# Exploring an antibody Fv against UniProt F1RD40

The target, UniProt F1RD40: FNISVQSGYEAISQELCVVTCLKDLTSVVDIKTSSRPAMIGSLTDGSTETFWESGDEDKNKTKSITISCVKGINASYVSVHVDNSRDIGNKVTSMIFLCGKAVEDLCRIKQIDLDSRHMGWVTSELPGGDHHVIKIELKGPENTLRVRQVKVLGWKEGESIKIAGQISASVAQQKNCEA

The starting Fv, numbered sequentially along each chain: VH: QVQLVQSGAEVKKPGASVKVSCKASGYTFTDYDINWVRQATGQGLEWMGWMNPYSGDTYYAQKFQGRVTMTRNTSISTAYMELSSLRSEDTAVYYCAREGWDYNYFDYWGQGTTVTVSS VL: QSVLTQPPSVSAAPGQKVTISCSGSSSNIGDNYVSWYQQLPGTAPKLLIYDNNKRPSGIPDRFSGSKSGTSATLGITGLQTGDEADYYCGTWDSSLSAHYVFGGGTKLTVL

This is the structural model for those sequences.
């Protein structure tokens, strides 16, 4: 696993005290894809050499990855690894991050556009509050696209959070979803 | 809460057409695809196709290509399925079903509309 | 013939358990989420299991689903006479273009 990230992981690493307080929660969240669920293990296996590739059962709908958190799991960041330089016929050129209490109540947080040769992590900070569902909508110029890893960083309720620097709990409780 | 209410039973002669309506309530109609599924008496379920109420896009099972048209009226949250050139084999109960938010299942079904094709 | 193969019937006594199998291929069950539908006599189908093993709200936990390779299984424990119904598996099939397929159905009789 390569920690060298161009945005989210790098930012968290540069603020070391916060990184020691945030945990990788990926193994305790439920991850669902819009298609080809048999490939979901490639998103969470810790390898950027494996991939999930979208399938034709997506039809004309937006391709997506949906993350559901059980009670007590507080996600602060979600990171997605893509490699457009290797995945020439399966590029991801846009990601829209949404969150909410349920899949039918999602609010758009942000959109991140990627150039055609992007390689690395794309990270979104999640707003604070009571959100249980995070959705990542994926767009690209081809009929199918590939994602190589997903990570969820955050904290579990009932665990002590030690803040050794100026990065405060507000990083974990940032803005609510914009309506 | 979520409801799909279909139009009443129809009796048709061979060669005619039938149009079944499916009125949705309890959710945002344009956010979920509507699928149509039929079931002949004593038989299994047969998928006919889907319609996206937002865009109007459709996809029809190959068996029905050229005979089926799926449409909607978003102002009254109603989906329609029209089957033309009816034959006795088209005698069935026709269901509308809402496709779940992630496309993988049909979470709410209409009560069914019996279409009988007889001479 | 159905793309997804189910036994035509199963039976068991009240309080017992049964399993209903659904066999397919890599292009359907292997690659896609499986759902199960219950159809009580004279009624519309009702979603029973989605995403291989998840229950919608209101479905008791004596209904369970699982998937291994190209096969899916519906499990029902604590059988009740009200469980007497037809049960269908369903999934997308991506062999040419995405289309939905149902199994042939399994009639459950509670003796």
């Amino acid at each position: 696993f390569n920690i060298s990230v161009q945005s989210g992981y790098e930012a968290i690493s540069q603020e070391l005290c916060v990184v020691t307080c945030l945990k990788d929660l990926t193994s305790v969240v439920d991850i669902k894809t819009s298609s080809r669920p048999a490939m979901i293990g490639s998103l969470t296996d810790g390898s950027t050499e494996t991939f999930w590739e979208s399938g034709d059962e997506d039809k004309n709908k937006t391709k997506s990855i949906t993350i559901s958190c059980v009670k007590g799991i507080n996600a602060s960041y979600v990171s997605v690894h893509v490699d457009n330089s290797r995945d020439i016929g399966n590029k991801v050129t846009s990601m829209i991050f949404l969150c909410g209490k349920a899949v039918e109540d999602l609010c758009r947080i942000k959109q991140i556009d990627l150039d055609s040769r992007h390689m690395g992590w794309v990270t979104s900070e999640l707003p604070g509050g009571d959100h249980h569902v995070i959705k990542i909508e994926l767009k690209g110029p081809e009929n199918t696209l590939r994602v190589r890893q997903v990570k969820v960083l955050g904290w579990k309720e009932g665990e002590s959070i030690k803040i050794a620097g100026q990065i405060s709990a507000s990083v974990a409780q940032q803005k609510n979803c914009e309506a | 809460q979520v409801q799909l209410v279909q139009s009443g039973a129809e009796v048709k002669k061979p060669g005619a057409s039938v149009k079944v309506s499916c009125k949705a309530s309890g959710y945002t109609f344009t956010d979920y695809d509507i699928n149509w599924v039929r079931q002949a008496t004593g038989q299994g379920l047969e998928w006919m196709g889907w319609m996206n109420p937002y865009s109007g896009d459709t996809y029809y099972a190959q068996k029905f290509q050229g005979r089926v048209t799926m449409t909607r009226n978003t102002s009254i949250s109603t989906a329609y399925m029209e089957l033309s050139s009816l034959r006795s084999e088209d005698t069935a109960v026709y269901y509308c079903a809402r496709e779940g938010w992630d496309y993988n299942y049909f979470d709410y079904w209409g009560q069914g509309t019996t279409v009988t094709v007889s001479s | 013939q159905s793309v997804l193969t189910q036994p035509p019937s199963v039976s068991a006594a009240p309080g017992q358990k049964v399993t209903i199998s659904c066999s397919g291929s890599s292009s359907n069950i292997g690659d896609n989420y499986v759902s199960w539908y219950q159809q009580l006599p004279g009624t519309a189908p009702k979603l029973l299991i989605y995403d291989n093993n998840k229950r919608p709200s209101g479905i008791p936990d004596r209904f369970s689903g699982s998937k291994s390779g190209t096969s899916a299984t519906l499990g029902i424990t604590g059988l009740q006479t009200g469980d007497e119904a037809d049960y269908y598996c369903g999934t997308w099939d991506s062999s040419l273009s995405a289309h939905y397929v149902f199994g042939g159905g399994t009639k459950l009789t509670v003796l």

Every structure and binding outcome here is a computed prediction, not a measurement.

## Mutant 1

Do VH D102->G, VH N104->D and VL H99->G favour or disfavour binding?

Neither, by prediction. Like the starting design, which remains the current lead, this mutant finds no reliable placement on the target.

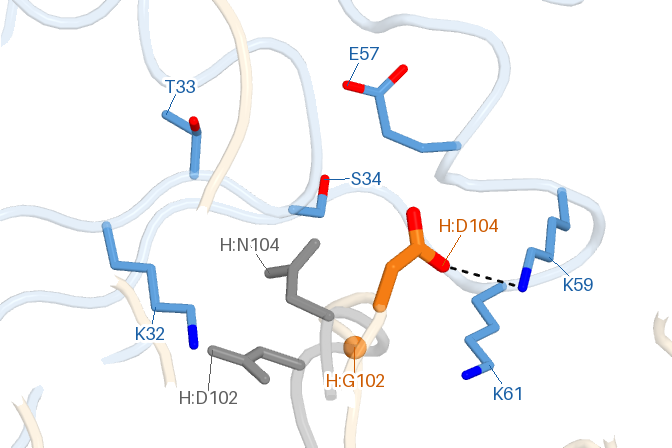
VH D102->G and N104->D near target K32, E57 and K61, with old side chains gray, new ones orange and target residues blue. Here and below, any dashes link polar atoms that lie close in one sampled model; the text follows the consensus of the predictions, so the two can differ.

## Mutant 2

What should VH N104->Q with VL H99->G do to binding strength?

Probably nothing: the prediction is equally poor, with no dependable contacts to interpret. The pair is nevertheless carried forward as the current lead.

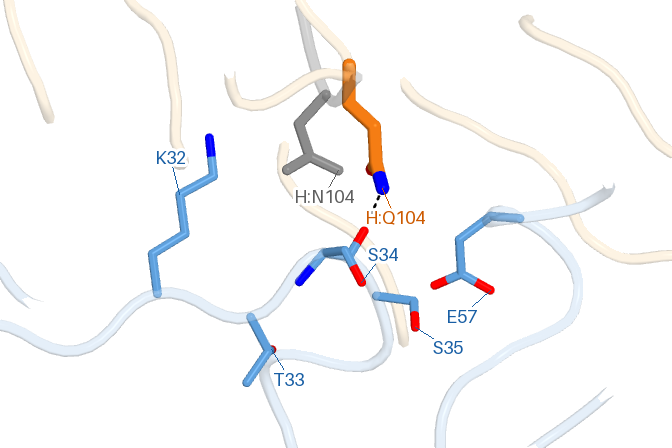
VH N104->Q near target S34 and E57.

## Mutant 3

Would you keep VL N32->K or drop it?

Keep it; predicted binding improves greatly, making this the current lead. The Fv now docks convincingly, with the lysine lying against target E57 and forming salt bridges to target D56 and E57. Here, that attraction apparently outweighs repulsion from nearby target R36.

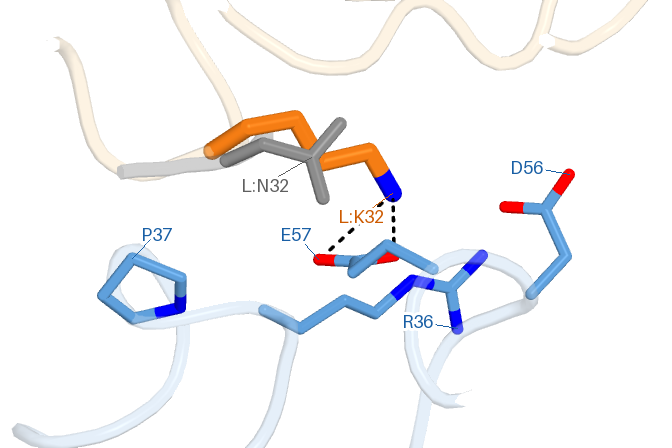
VL N32->K near target R36, D56 and E57.

## Mutant 4

Does combining VH D57->Y, VH Y103->H and VL D51->R gain or lose affinity?

It loses much predicted affinity and is dropped. VL 51 gives up its salt bridge to target K32, putting like charges together. VH 57 loses its hydrogen bond to target N60, and VH 103 leaves target K61. The charge reversal is a plausible culprit, but is not tested alone.

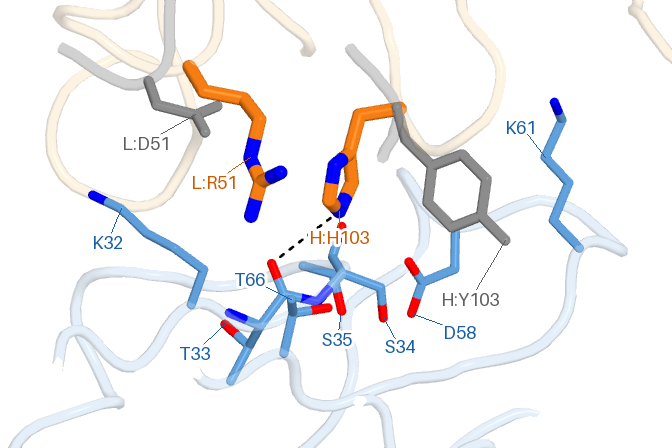
VH Y103->H and VL D51->R near target K32, S34 and K61.

## Mutant 5

Do VL S35->Y, D93->H and Y100->V help or hinder binding?

Neither is predicted, so the current lead stays. None of these positions steadily touches the target before or after, which may explain the tolerance.

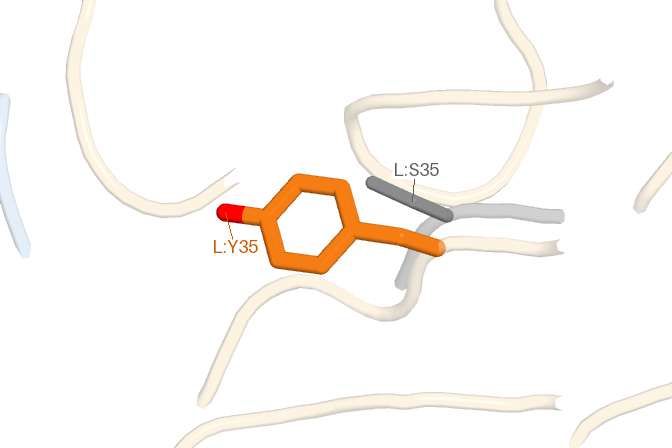
VL S35->Y, with no target residue close enough to draw.

## Mutant 6

What would you expect from VH Q104->S, VL D31->Y and VL K32->N?

Much weaker predicted binding, so they are discarded. In the current lead, VL D31 pairs with target R36, VL K32 pairs with target D56 and E57, and VH Q104 hydrogen-bonds to the backbone of target S34. The mutant no longer docks reliably, perhaps because these anchors vanish together.

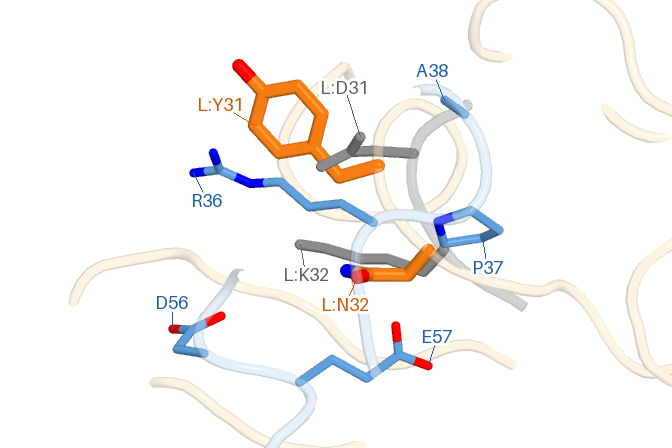
VL K32->N and D31->Y near target R36, D56 and E57.

## Mutant 7

Are VH S55->E, VH Q104->N and VL K32->N worth keeping?

Drop them; modelled binding suffers badly. VL N32 still rests on target E57 but cannot form salt bridges. VH 104 shifts its hydrogen bonding from target S34 to E57 and K59, while VH D102 swaps its salt bridge from target K32 to K135. VH 55 makes no steady contact either way. No single mutation can be blamed.

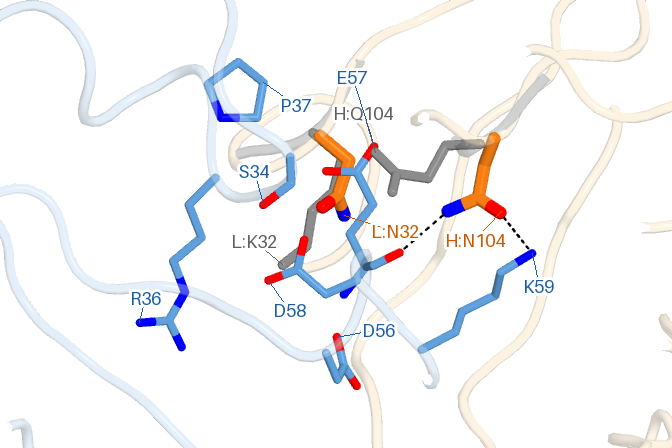
VL K32->N and VH Q104->N near target S34, D56, E57 and K59.

## Mutant 8

Does affinity rise or fall with VH Q104->N, Y105->A and Y108->I plus VL K32->N?

Predicted affinity rises slightly, and this becomes the current lead. VL 32 again loses its salt bridges, but VH N104 hydrogen-bonds to target E57 and K61, and VH W101 gains contact with target E104. VH 105 stops grazing target K32, while VH 108 has no steady contact. The small alanine may let the loop settle differently, though this mutant cannot establish that.

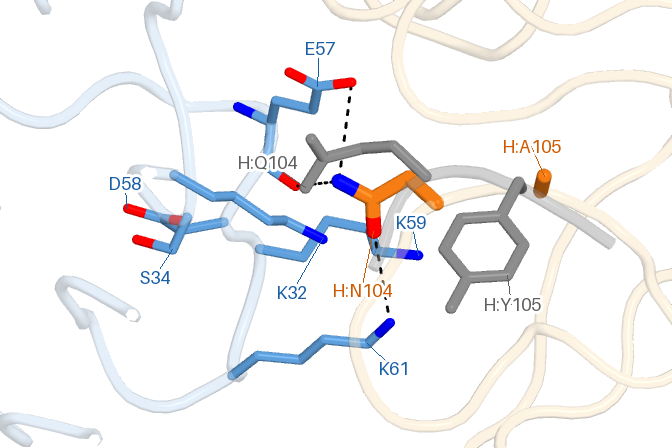
VH Q104->N and Y105->A near target K32, E57 and K61.

## Mutant 9

Does VL K54->W favour or disfavour binding?

It disfavours predicted binding and is not kept. The lysine forms a salt bridge with target D30, whereas tryptophan finds no lasting partner. New contacts from VH W50 and N52 to target N60 apparently fail to compensate.

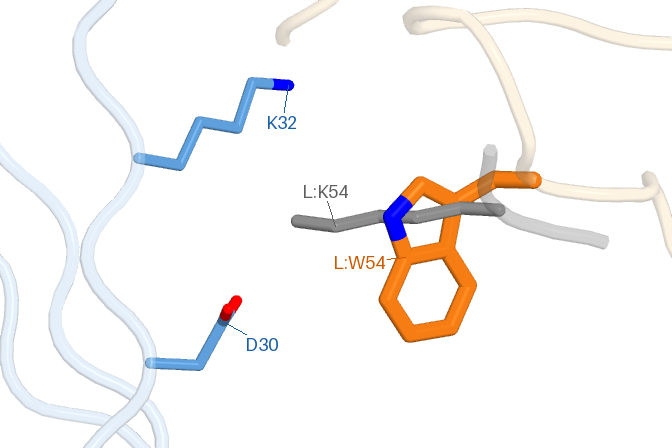
VL K54->W near target D30 and K32.

## Mutant 10

What are VH A105->F and I108->Y likely to do to binding?

They are expected to weaken it, so the current lead stands. Phenylalanine only brushes target K32, and VH 108 still lacks a steady partner. Despite gains elsewhere, VH N104 loses its hydrogen bond to target K61 and VL Y33 stops packing against target E57, suggesting that bulk at VH 105 disturbs its surroundings.

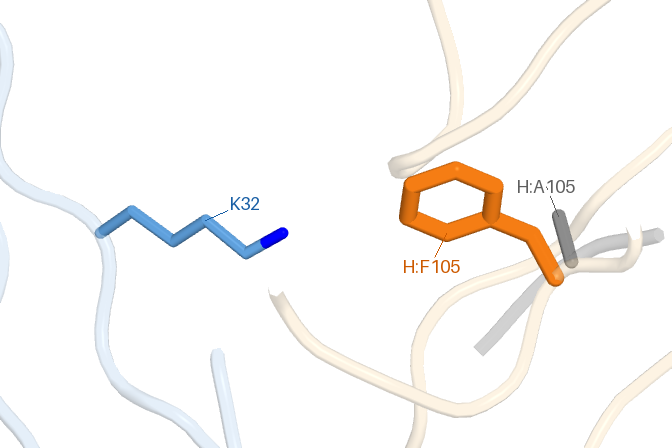
VH A105->F near target K32.

## Mutant 11

Would you keep or drop VH W101->F with I108->Y?

Keep them; computed binding improves slightly, giving a new current lead. Phenylalanine covers target V103 and E104 as tryptophan does, and VH Y108 makes no steady contact. VH W50 gains target N60, and VL Y33 shifts its packing from target T33 to S35. These small changes do not clearly explain the gain.

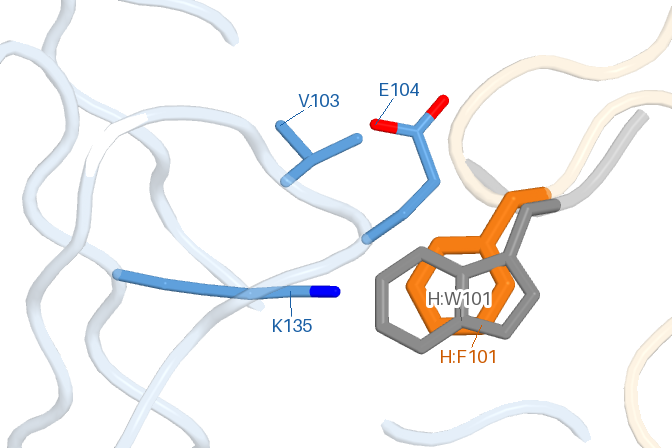
VH W101->F near target V103, E104 and K135.

## Mutant 12

Is affinity gained or lost with VH F101->W, Y103->F and A105->Y?

A large loss is predicted, and the mutant is dropped. VH W101 touches target V103 but not E104, VH F103 settles against target S34 and K61, and VH Y105 grazes target K32. VH D102 abandons target V103 and K135 for a salt bridge with K32. Bulk at VH 105 again accompanies a setback, though the other mutations may contribute.

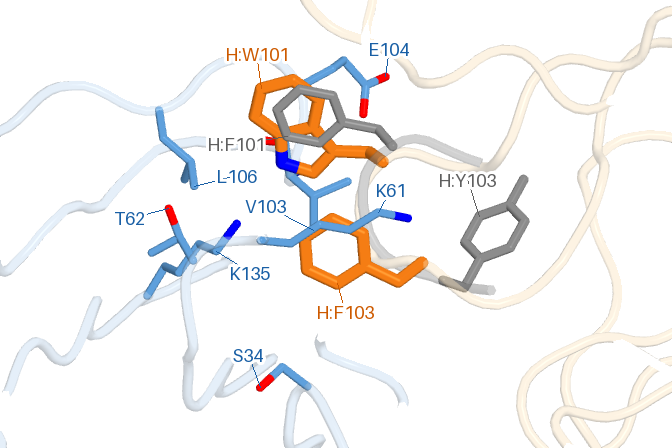
VH F101->W and Y103->F near target S34, K61, V103 and E104.

## Mutant 13

Do VH D31->S, VL N32->K and VL Y100->V work for or against binding?

Neither, in the prediction, so nothing is carried forward. VL K32 regains salt bridges to target D56 and E57, but VH N104 loses contacts with that same E57, possibly cancelling the benefit. The other mutated positions have no steady target contact.

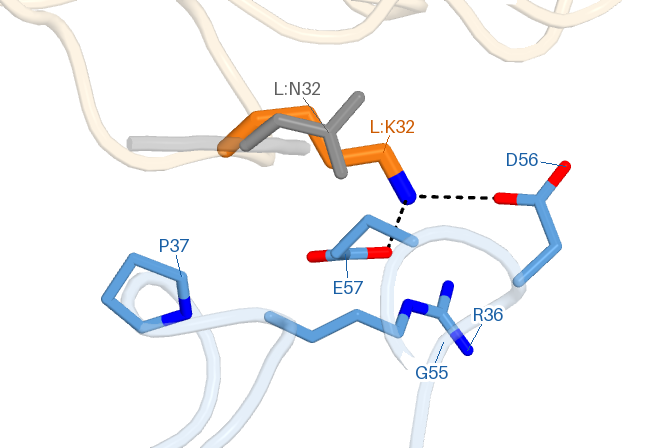
VL N32->K near target R36, D56 and E57.

## Mutant 14

What, if anything, should VH N104->P with VL N32->K do to binding?

Probably nothing; predicted binding is about level and the current lead stays. Proline cannot make asparagine's hydrogen bonds to target E57 and K61. New salt bridges may compensate, including VL K32 with target D56 and E57, and VL D31 with target R36.

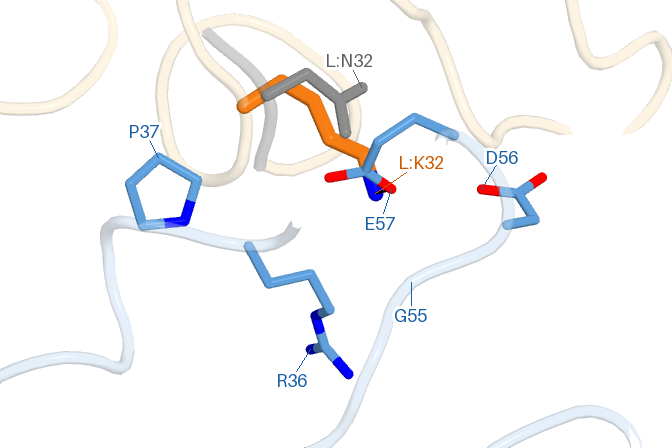
VL N32->K beside target R36, P37, D56 and E57.

## Mutant 15

Would you keep VH F101->W on its own?

Either way; predicted binding barely shifts, and phenylalanine stays. Both rings lie against target V103 and E104. This mutant differs from the poorer mutant 10 only in having alanine rather than phenylalanine at VH 105, which supports a small side chain there.

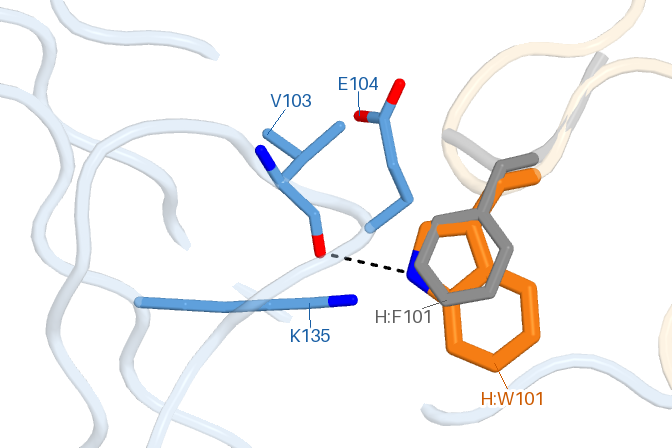
VH F101->W near target V103, E104 and K135.

## What does this target want from a binder?

The best design overall is mutant 11: VH: QVQLVQSGAEVKKPGASVKVSCKASGYTFTDYDINWVRQATGQGLEWMGWMNPYSGDTYYAQKFQGRVTMTRNTSISTAYMELSSLRSEDTAVYYCAREGFDYNAFDYWGQGTTVTVSS VL: QSVLTQPPSVSAAPGQKVTISCSGSSSNIGDNYVSWYQQLPGTAPKLLIYDNNKRPSGIPDRFSGSKSGTSATLGITGLQTGDEADYYCGTWDSSLSAGYVFGGGTKLTVL

It differs from the start by VH W101->F, VH Y105->A and VL H99->G, and is predicted to bind far better, with a confidently modelled interface.

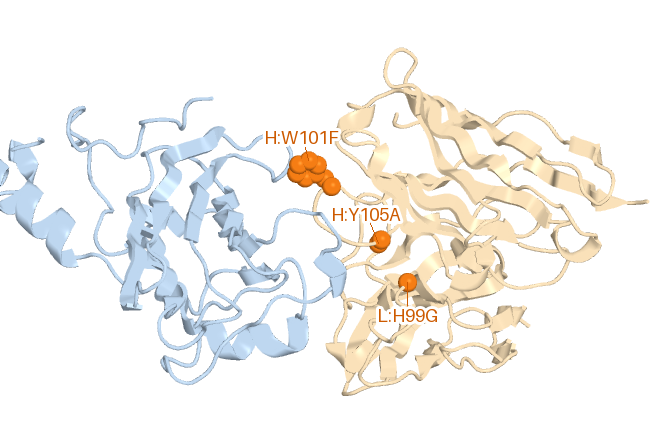
The final complex, with the target pale blue, the binder pale orange and side chains that differ from the start as orange spheres.

The predictions favour complementary charges. Acidic side chains meet the target's lysines: VH E99 pairs with K59 and K61, VH D102 with K135, and VL D51 with K32. Basic VL K54 answers target D30.

Aromatic rings supply much of the packing. Phenylalanine or tryptophan at VH 101 covers target V103 and E104, VH W50 meets target K59 and N60, and VL Y33 and W92 both contact target E57. Polar VH D57, VH N104 and VL S94 add hydrogen bonds. Lysine at VL 32 helps greatly in an early design, but asparagine serves in the final one.

The predictions also favour keeping VH 105 small. They argue against an aromatic ring there, against losing the charge at VL 54 and, less certainly, against reversing the charge at VL 51.